A phenylalanine near the C-terminus of the target, a NIPSNAP domain-containing protein from Paenibacillus, stood out at the binding site: it projected from a strand into a cluster of nonpolar side chains on the starting design, an 86-residue minibinder. All structures and effects on binding described here were computed, and none was measured.

Target sequence: MCIVFVEYRIDASYRLPYLEWSQRLRDDFPQVELYEGTDQPGLFVELWSGLSDEQYRFMRAVRTRKDEYAAEPGAWDGIDPERWASLGQWVPGGCAKIHIWQFQKVK

Starting binder: SSPREIWRRIWNSPYYDPDAYKDNPDFSKMSKEELERLLEEAEVKLRALDAAIRAGDEARAREIRKGISGAEMRVFFGAAILEEQQ

In silico complex, binder last:
């Protein structure tokens, strides 16, 4: 079983557009759950389940690239890489401060 | 305290800053033995940090936190989440 974490801080001045964006994300992807720190407002974790290794690599490439995400097209069919373009603008320090890792149950 | 309680307390504390960890390890490339050792080391350190936080010992918490790598922090968080599914 494989779980992917995507963790970042959202600047308070962008909270409303971020929450709207995150709601659309959750509406479109049943694989994701979103958490906010109860004592750290603005700290968010996306918890993704059921992703393939190719989907994970695609997401890692797209979300951690500096200014663009012309990542490997076709790795996740029907997904527009530009979908994530706004997030880096809301994260202090940009895409370099979006932290992604995968963890799996040891067999 | 259980790993889930430790994770939640640390993740919500002022001693946790995801931006302080530049390394973003790919755990899928680690052997089972490497992961088990990393988790063992992480558990010792994260339990020590949790104890310092619960004691209100700010100087000790900061010192312990400096000795925790991003890999150790993240492997403990992953294991704590997966434990809920047992």
């Amino acid at each position: 079983m494989c779980i992917v974490f995507v963790e970042y801080r959202i600047d308070a001045s962008y909270r409303l557009p971020y929450l709207e964006w995150s709601q659309r994300l959750r509406d479109d992807f049943p694989q994701v759950e979103l958490y906010e720190g109860t004592d750290q407002p603005g700290l968010f974790v996306e918890l993704w389940s059921g992703l393939s290794d190719e989907q994970y690599r695609f997401m890692r490439a797209v979300r951690t690239r500096k200014d663009e995400y012309a990542a490997e097209p076709g790795a996740w069919d029907g997904i527009d890489p530009e979908r994530w373009a706004s997030l880096g603008q809301w994260v202090p320090g940009g895409c370099a401060k979006i932290h992604i890792w995968q963890f799996q149950k040891v067999k | 305290s259980s790993p889930r309680e430790i994770w939640r307390r640390i993740w919500n504390s002022p001693y946790y800053d995801p931006d302080a960890y530049k390394d973003n390890p790919d755990f899928s490339k680690m052997s089972k033995e490497e992961l088990e050792r990393l988790l063992e080391e992480a558990e010792v350190k994260l339990r020590a940090l949790d104890a310092a936080i619960r004691a209100g010992d700010e100087a000790r918490a900061r010192e312990i936190r400096k000795g925790i790598s991003g890999a150790e922090m993240r492997v403990f968080f992953g294991a704590a989440i997966l434990e809920e599914q047992q």

That residue, target Phe103, formed a hydrophobic patch with Ile3, Phe5 and Trp101, covered by the binder's fourth helix and its loop residue Phe27. The binder's first helix and the loop after it met a more polar region, including target Glu7, Arg9, His99 and the loop from Gly37 to Gln40. Each variant carried substitutions in the binder and was compared with the reference, the best design up to that point.

The first variant combined Trp7→Phe and Ile10→Val in the first helix, where neither original residue had a stable contact with the target. Our calculations indicated that the pair favored complex formation, and it became the reference. Phe7 now rested against target Phe5, while Val10 stayed out of contact. Elsewhere, binder Asn24 reached target His99, and binder Arg74 formed a salt bridge with target Glu7. The smaller ring may have fitted the hydrophobic patch better, although its effect was not isolated.

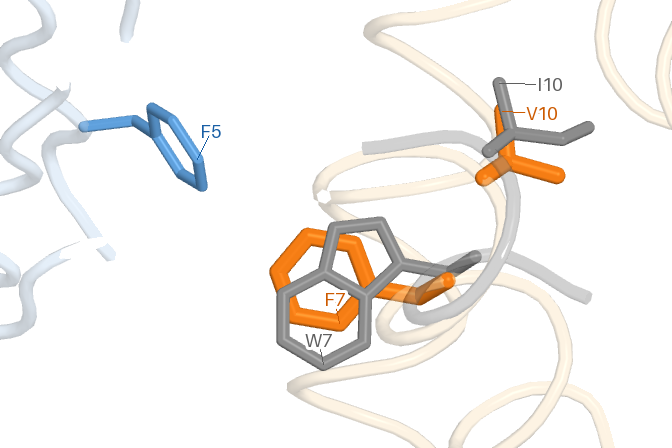
Trp7→Phe and Ile10→Val are shown with target Phe5, with old side chains in gray, new ones in orange and target residues in blue. Here and below, any dashes link polar atoms that lie close in one sampled model; the text follows the consensus of the predictions, so the two can differ.

Asn12→Gln, Asn24→Asp and Lys32→Pro came next. Asn12 had hydrogen-bonded to target Thr38 and Asp39, Asn24 had touched target Arg60, His99 and Ile100, and Lys32 had held target Val106. In the model, this variant looked like a worse binder than the reference. Asp24 gained a hydrogen bond to target His99, but Gln12 lost the bonds to the target backbone and Pro32 lost contact altogether. Glutamine's extra carbon may have carried its amide past the backbone groups that asparagine reached.

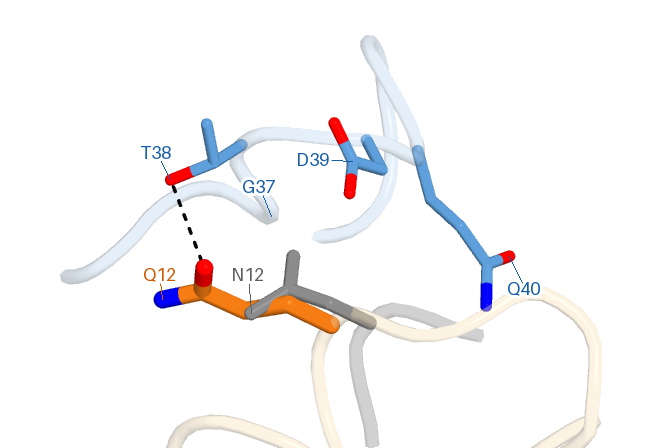
Asn12→Gln is shown beside target Gly37, Thr38, Asp39 and Gln40.

Asp17→Pro and Lys32→Leu replaced the salt-bridge partner of target Arg9 and the lysine lying against target Val106. The model said the pair greatly weakened the interface, and it could not place the binder reliably. Proline cannot pair with arginine and restricts the backbone, so it may have cost the loop both a charge interaction and its shape.

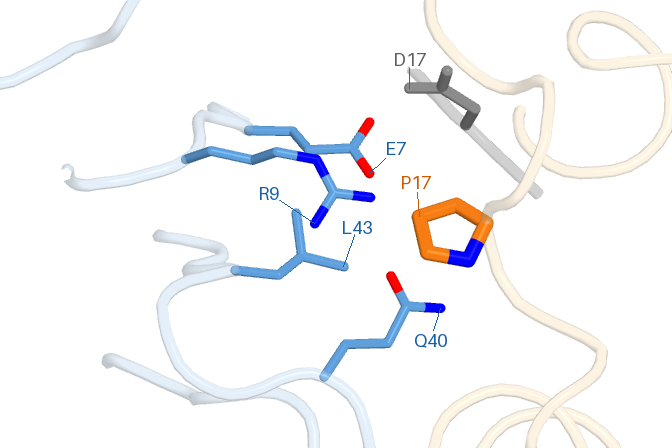
Asp17→Pro is shown with target Glu7, Arg9, Gln40 and Leu43.

Asp26→Ser was paired with Ile81→Trp. Asp26 had only grazed target Tyr56 and Arg60, whereas Ile81 had nestled among target Ile3, Phe5 and Leu47. The predicted result for binding was a loss relative to the reference. Trp81 kept those neighbors and added target Tyr35, but Ser26 made no lasting contact, and the links from binder Arg74 to target Glu7 and binder Asn24 to target His99 disappeared. The bulky indole may have shifted the binder, gaining local contact at a cost elsewhere.

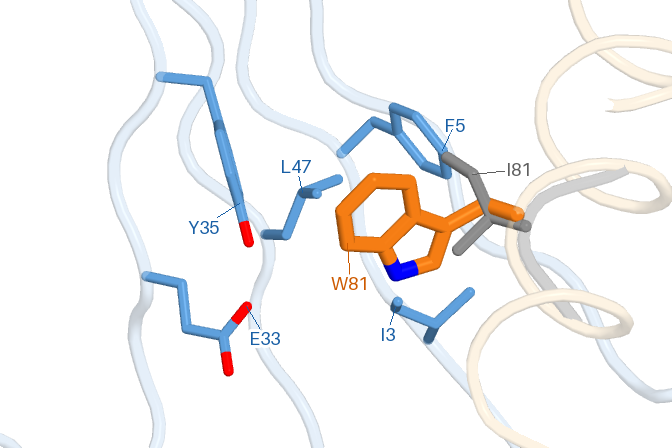
Ile81→Trp is shown among target Ile3, Phe5, Tyr35 and Leu47.

Trp11→Phe came with Arg37→Glu. Binder Arg37 had been clear of the target, while Trp11 had hydrogen-bonded to target Glu7 and lain against its Glu36, Gly37, Leu43 and Val45. Our calculations indicated that the pair strongly disfavored complex formation, leaving no dependable bound structure. Phenylalanine is smaller than tryptophan and lacks its ring NH, so it probably could neither fill the same space nor satisfy the glutamate.

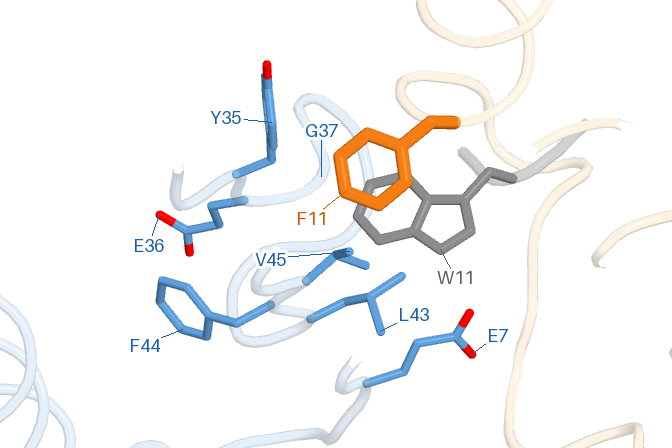
Trp11→Phe is shown with target Glu7, Glu36, Gly37, Leu43 and Val45.

Gly78→Val and Leu82→Arg both fell in the fourth helix. Gly78 had brushed target Phe103, and Leu82 had contacted target Met1, Ile3, Phe103, Gln104 and Lys105. This variant looked like a much worse binder in the prediction, and its position on the target was uncertain. Arginine brought charge to a largely nonpolar contact, and valine added bulk where the helix passed close to the target. Either could have been responsible.

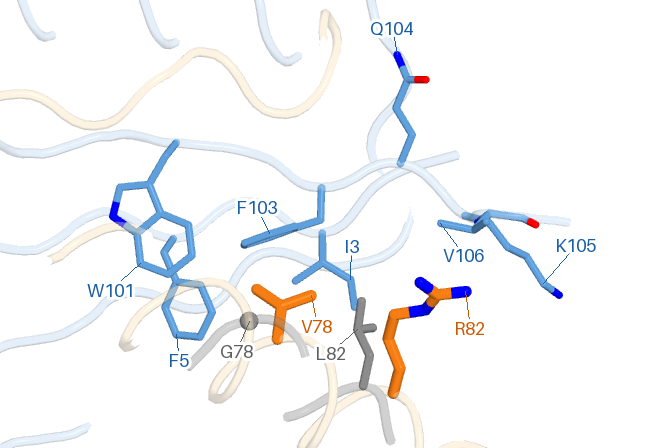
Leu82→Arg and Gly78→Val are shown with target Ile3, Phe5, Phe103 and Lys105.

Another variant carried Lys29→His, Lys32→Arg, Gly78→Ala and Leu82→Glu. Lys29 had no regular partner, Lys32 had touched target Val106, and the other two had faced target Phe103. According to the model, the set severely weakened the interface, and no trustworthy complex emerged. With either charge at position 82 now associated with a large loss, a need for a nonpolar side chain seemed plausible, though Gly78 had changed both times.

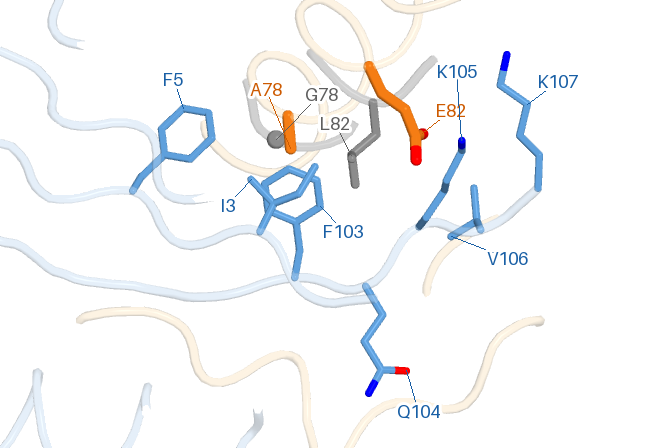
Leu82→Glu and Gly78→Ala are shown with target Ile3, Phe5, Phe103 and Lys105.

Trp11→His, Asp19→Glu and Gly78→Leu altered the tryptophan bonded to target Glu7, an aspartate engaging target Arg9, Lys97 and His99, and the glycine beside target Phe103. Computed binding fell far below that of the reference, with no clear docking arrangement. Histidine can donate a hydrogen bond but offers much less nonpolar surface than tryptophan. The longer side chains at 19 and 78 may also have fitted poorly.

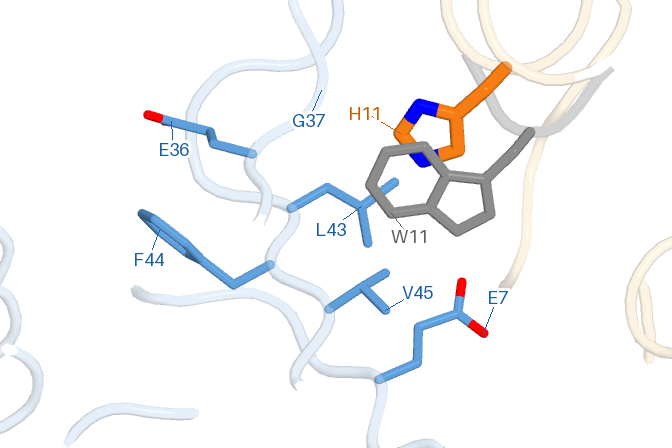
Trp11→His is shown with target Glu7, Glu36, Leu43 and Val45.

Pro14→Lys, Asp19→Asn, Lys32→Glu and Phe77→Asp were made together. Asp19 had paired with target Arg9 and Lys32 had touched target Val106, while the others had no persistent contacts. Our calculations indicated that the combination heavily disfavored complex formation, and the binding geometry was unresolved. Neutralizing Asp19 would remove its salt bridge, and an aspartate at 77 could have destabilized the fourth helix.

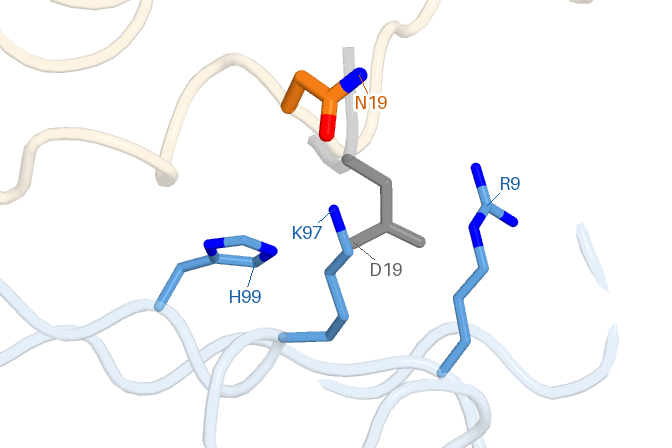
Asp19→Asn is shown near target Arg9, Lys97 and His99, with the variant laid onto the reference's pose.

Asp19→Lys, Asp26→Ser and Glu36→Leu changed three binder acids, which had respectively paired with target Arg9, skimmed target Tyr56 and Arg60, and leaned on target Val106. The modelled variant looked like a far worse binder and had no reliable placement. Repulsion was a likely contributor, since Lys19 would put a positive charge beside target Arg9 and Lys97.

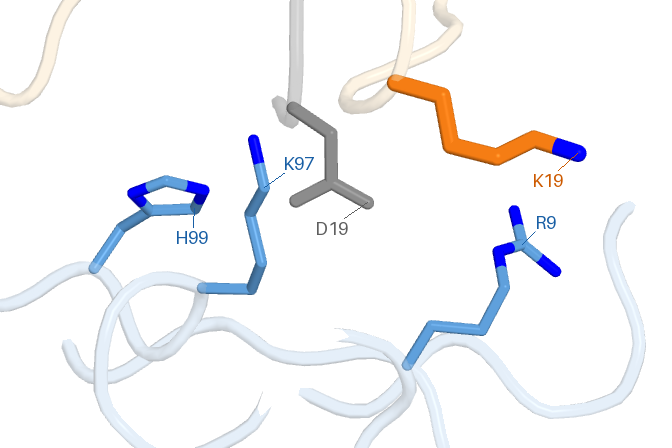
Asp19→Lys is shown with target Arg9, Lys97 and His99.

Pro14→His, Lys32→Arg and Val75→Ala followed. Pro14 had been out of contact, Lys32 had bonded to the backbone of target Val106, and Val75 had rested on target Phe103. The model said the set strengthened the interface, and all three substitutions entered the reference. His14 and Arg32 made only glancing contact with target Gln40 and Val106, respectively, while Ala75 still met target Phe103. Binder Leu39 now reached target Phe103 and Val106, and binder Trp11 added target Phe44. The smaller alanine may have let the second helix settle closer.

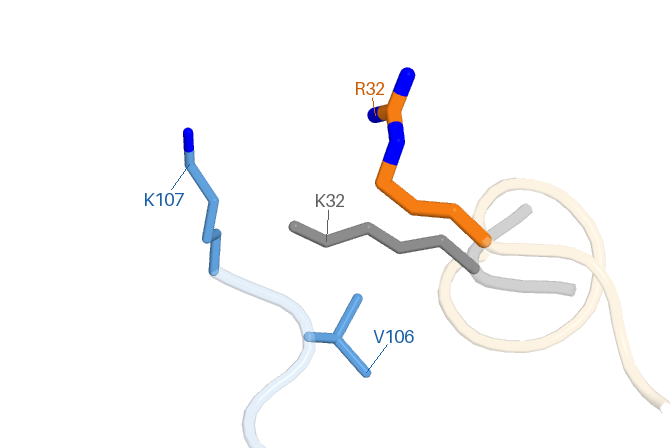
Lys32→Arg is shown beside target Val106 and Lys107.

Ser13→Thr, Gly78→Tyr and Gln85→Tyr were made on this new reference. The Ser13 backbone had bonded to target Gln40, Gly78 had lightly touched target Ile3, Phe5 and Phe103, and Gln85 had grazed target Met1, Ile3 and Ser49. The result was a large predicted loss of binding, without a credible bound arrangement. A tyrosine ring probably found too little room at 78, consistent with the losses that accompanied other side chains there.

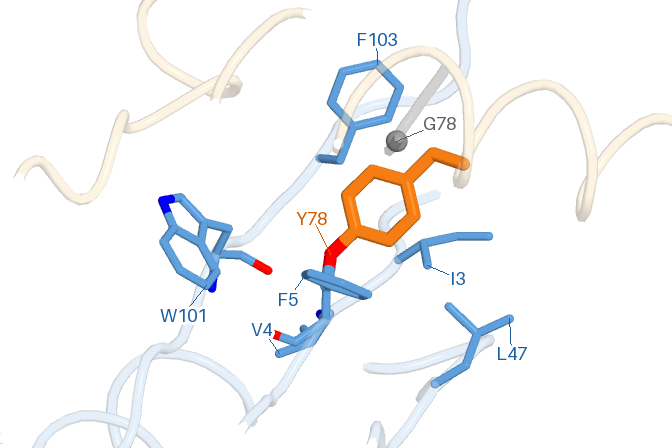
Gly78→Tyr is shown among target Ile3, Phe5, Trp101 and Phe103.

Trp11→Met, Asn12→Gln and Gly78→Tyr replaced the hydrogen-bond partner of target Glu7, that of target Thr38 and Asp39, and the glycine over the hydrophobic patch. Our calculations indicated that they strongly disfavored complex formation, and no contacts could be assigned with confidence. Methionine is nonpolar but supplies neither a flat ring nor an NH donor. The other two substitutions had already appeared in poorer variants and may have added to the loss.

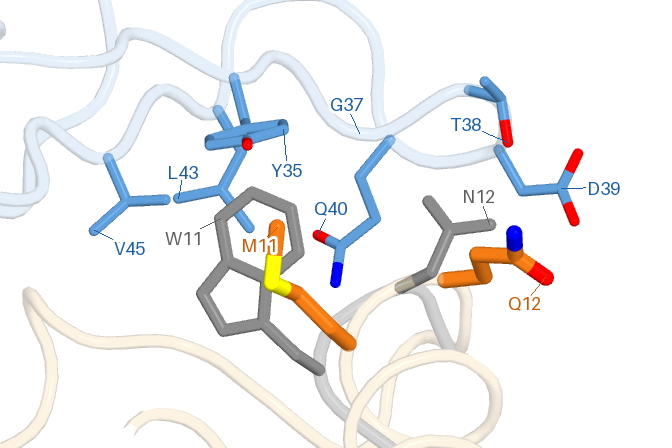
Trp11→Met and Asn12→Gln are shown near target Gly37, Thr38, Asp39 and Leu43, with the variant laid onto the reference's pose.

Leu35→Lys and Ala75→Val changed residues that had lain against target Val106 and Phe103, respectively. In the prediction, the variant looked like a much worse binder than the reference. Lys35 only brushed target Gln104 and Val106. Val75 still touched target Phe103, but binder Leu39 no longer did, and binder Trp11 lost target Phe44. Since earlier references had accommodated valine at 75, the lysine was the likelier main cause, although valine may have crowded out Leu39.

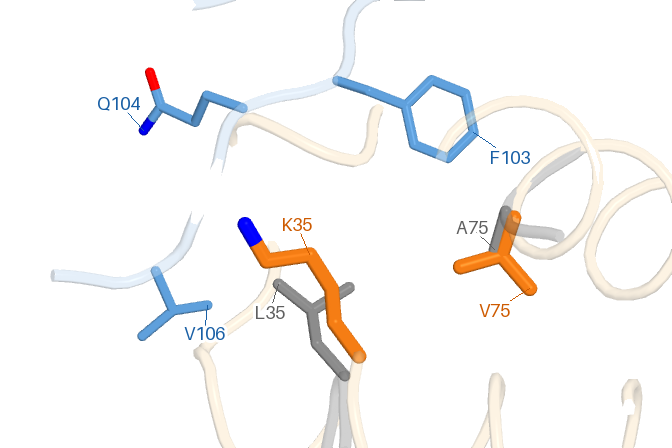
Leu35→Lys and Ala75→Val are shown with target Phe103, Gln104 and Val106.

Asp19→Pro, Ala75→Arg and Phe77→Val were combined next. Asp19 had engaged target Arg9, Lys97 and His99, Ala75 had met target Phe103, and Phe77 by now lay against target Phe5. The model said the interface was greatly weakened and offered no firm position for the binder. Proline would remove the polar bonds at 19, arginine probably overfilled the space at 75, and valine offered less reach at 77.

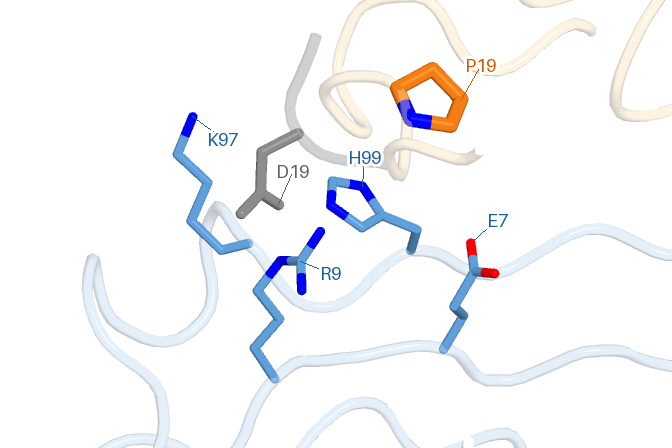
Asp19→Pro is shown near target Glu7, Arg9, Lys97 and His99, with the variant laid onto the reference's pose.

Asn12→Phe and Asp17→Glu replaced the amide bonded to target Thr38 and Asp39 and the acid paired with target Arg9. Predicted binding dropped far below that of the reference, and the complex was poorly defined. A phenyl ring cannot reproduce asparagine's hydrogen bonds, which may have been enough to explain the loss. Glutamate preserved the charge at 17, but whether its extra length was tolerable remained unknown.

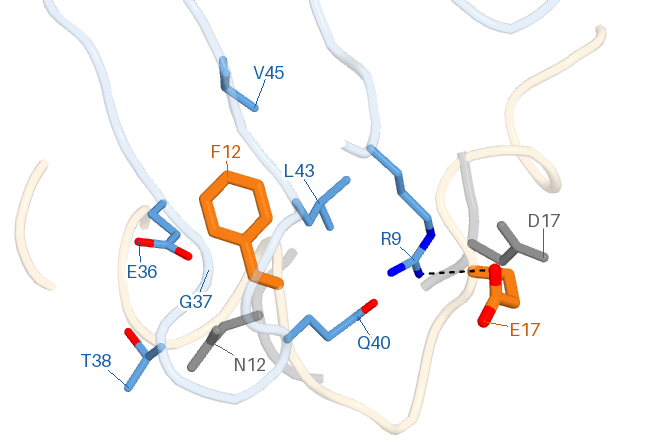
Asn12→Phe and Asp17→Glu are shown with target Arg9, Gly37, Thr38 and Gln40.

Asn12→Ser, Asn24→Leu, Arg74→Val and Phe77→Val spanned the interface. Asn12 had bonded to target Thr38 and Asp39, Asn24 had touched target His99, Arg74 had engaged target Glu7 and Trp101, and Phe77 had met target Phe5. Our calculations indicated that the set sharply disfavored complex formation, yielding no convincing binding mode. Serine may have been too short at 12, while the valines removed a salt-bridge partner and an aromatic ring and are generally less suited to helices.

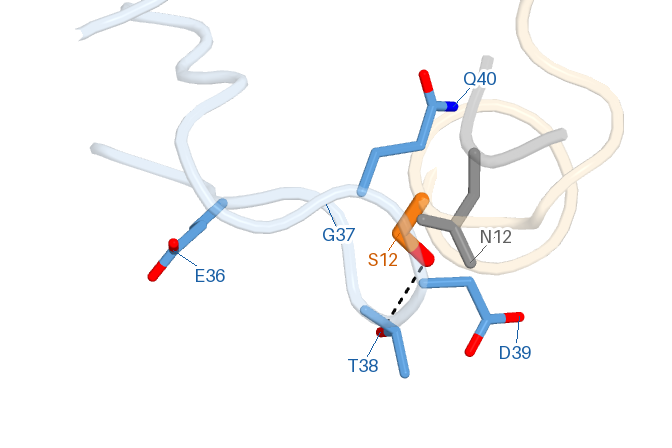
Asn12→Ser is shown beside target Glu36, Gly37, Thr38, Asp39 and Gln40.

Leu46→Ile, Ile64→Val, Arg65→Lys and Met73→Phe lay in the second, third and fourth helices, all without sustained target contact. The modelled variant looked like a better binder than the reference and replaced it. None of the new side chains engaged the target either, although binder Arg4 gained a hydrogen bond to target Tyr35, and binder Pro18 and Arg32 settled against target Arg9 and Val106, respectively. Repacking within the binder may have helped, but contacts at the substituted positions did not explain the gain.

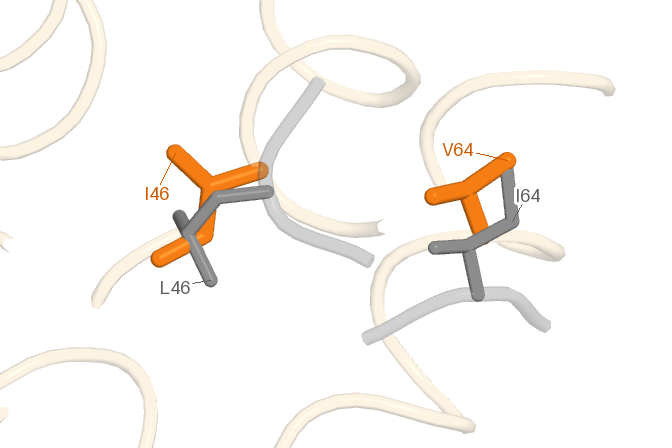
Leu46→Ile and Ile64→Val are shown, with no target residue near enough to be drawn.

This last variant was the best overall, with a confidently modelled interface and far better predicted binding than the starting design. It carried Trp7→Phe, Ile10→Val, Pro14→His, Lys32→Arg, Leu46→Ile, Ile64→Val, Arg65→Lys, Met73→Phe and Val75→Ala.

Final binder: SSPREIFRRVWNSHYYDPDAYKDNPDFSKMSREELERLLEEAEVKIRALDAAIRAGDEARAREVKKGISGAEFRAFFGAAILEEQQ

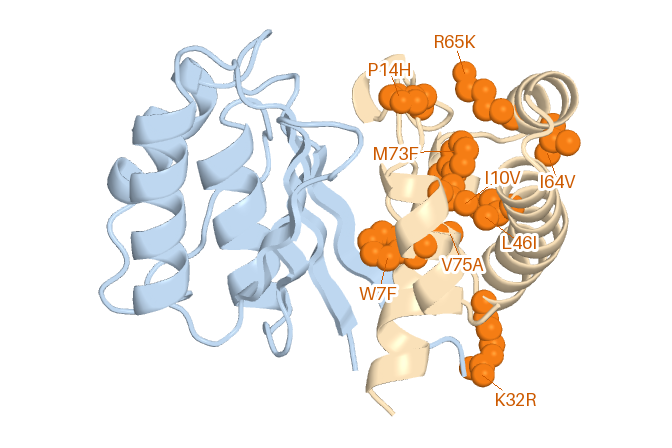
The whole final complex is shown with the target in pale blue, the binder in pale orange and the side chains that differ from the start as orange spheres.

Because substitutions always came in groups, the preferences at single positions remain inferences. On the polar side of the site, the predictions favored keeping binder Trp11, which both bonded to target Glu7 and covered target Leu43 and Val45, and binder Asn12, whose short amide matched the target loop at Thr38 and Asp39. They also favored aspartates at binder positions 17 and 19 facing target Arg9, and an arginine at 74 facing target Glu7 and Trp101.

Over target Ile3, Phe5, Phe103 and Val106, the predictions favored a close-fitting nonpolar binder surface: phenylalanines at 7, 27 and 77, aliphatic side chains at 35, 39, 81 and 82, and very small residues where the fourth helix approached the target, namely alanine at 75 and glycine at 78. The predicted gains came with mostly modest substitutions around these anchors. The changes to avoid, on this evidence, were replacing Trp11 or Asn12, removing or reversing the loop's negative charges at 17 and 19, placing charge at 35 or 82, and adding bulk at 75, 78 or 81.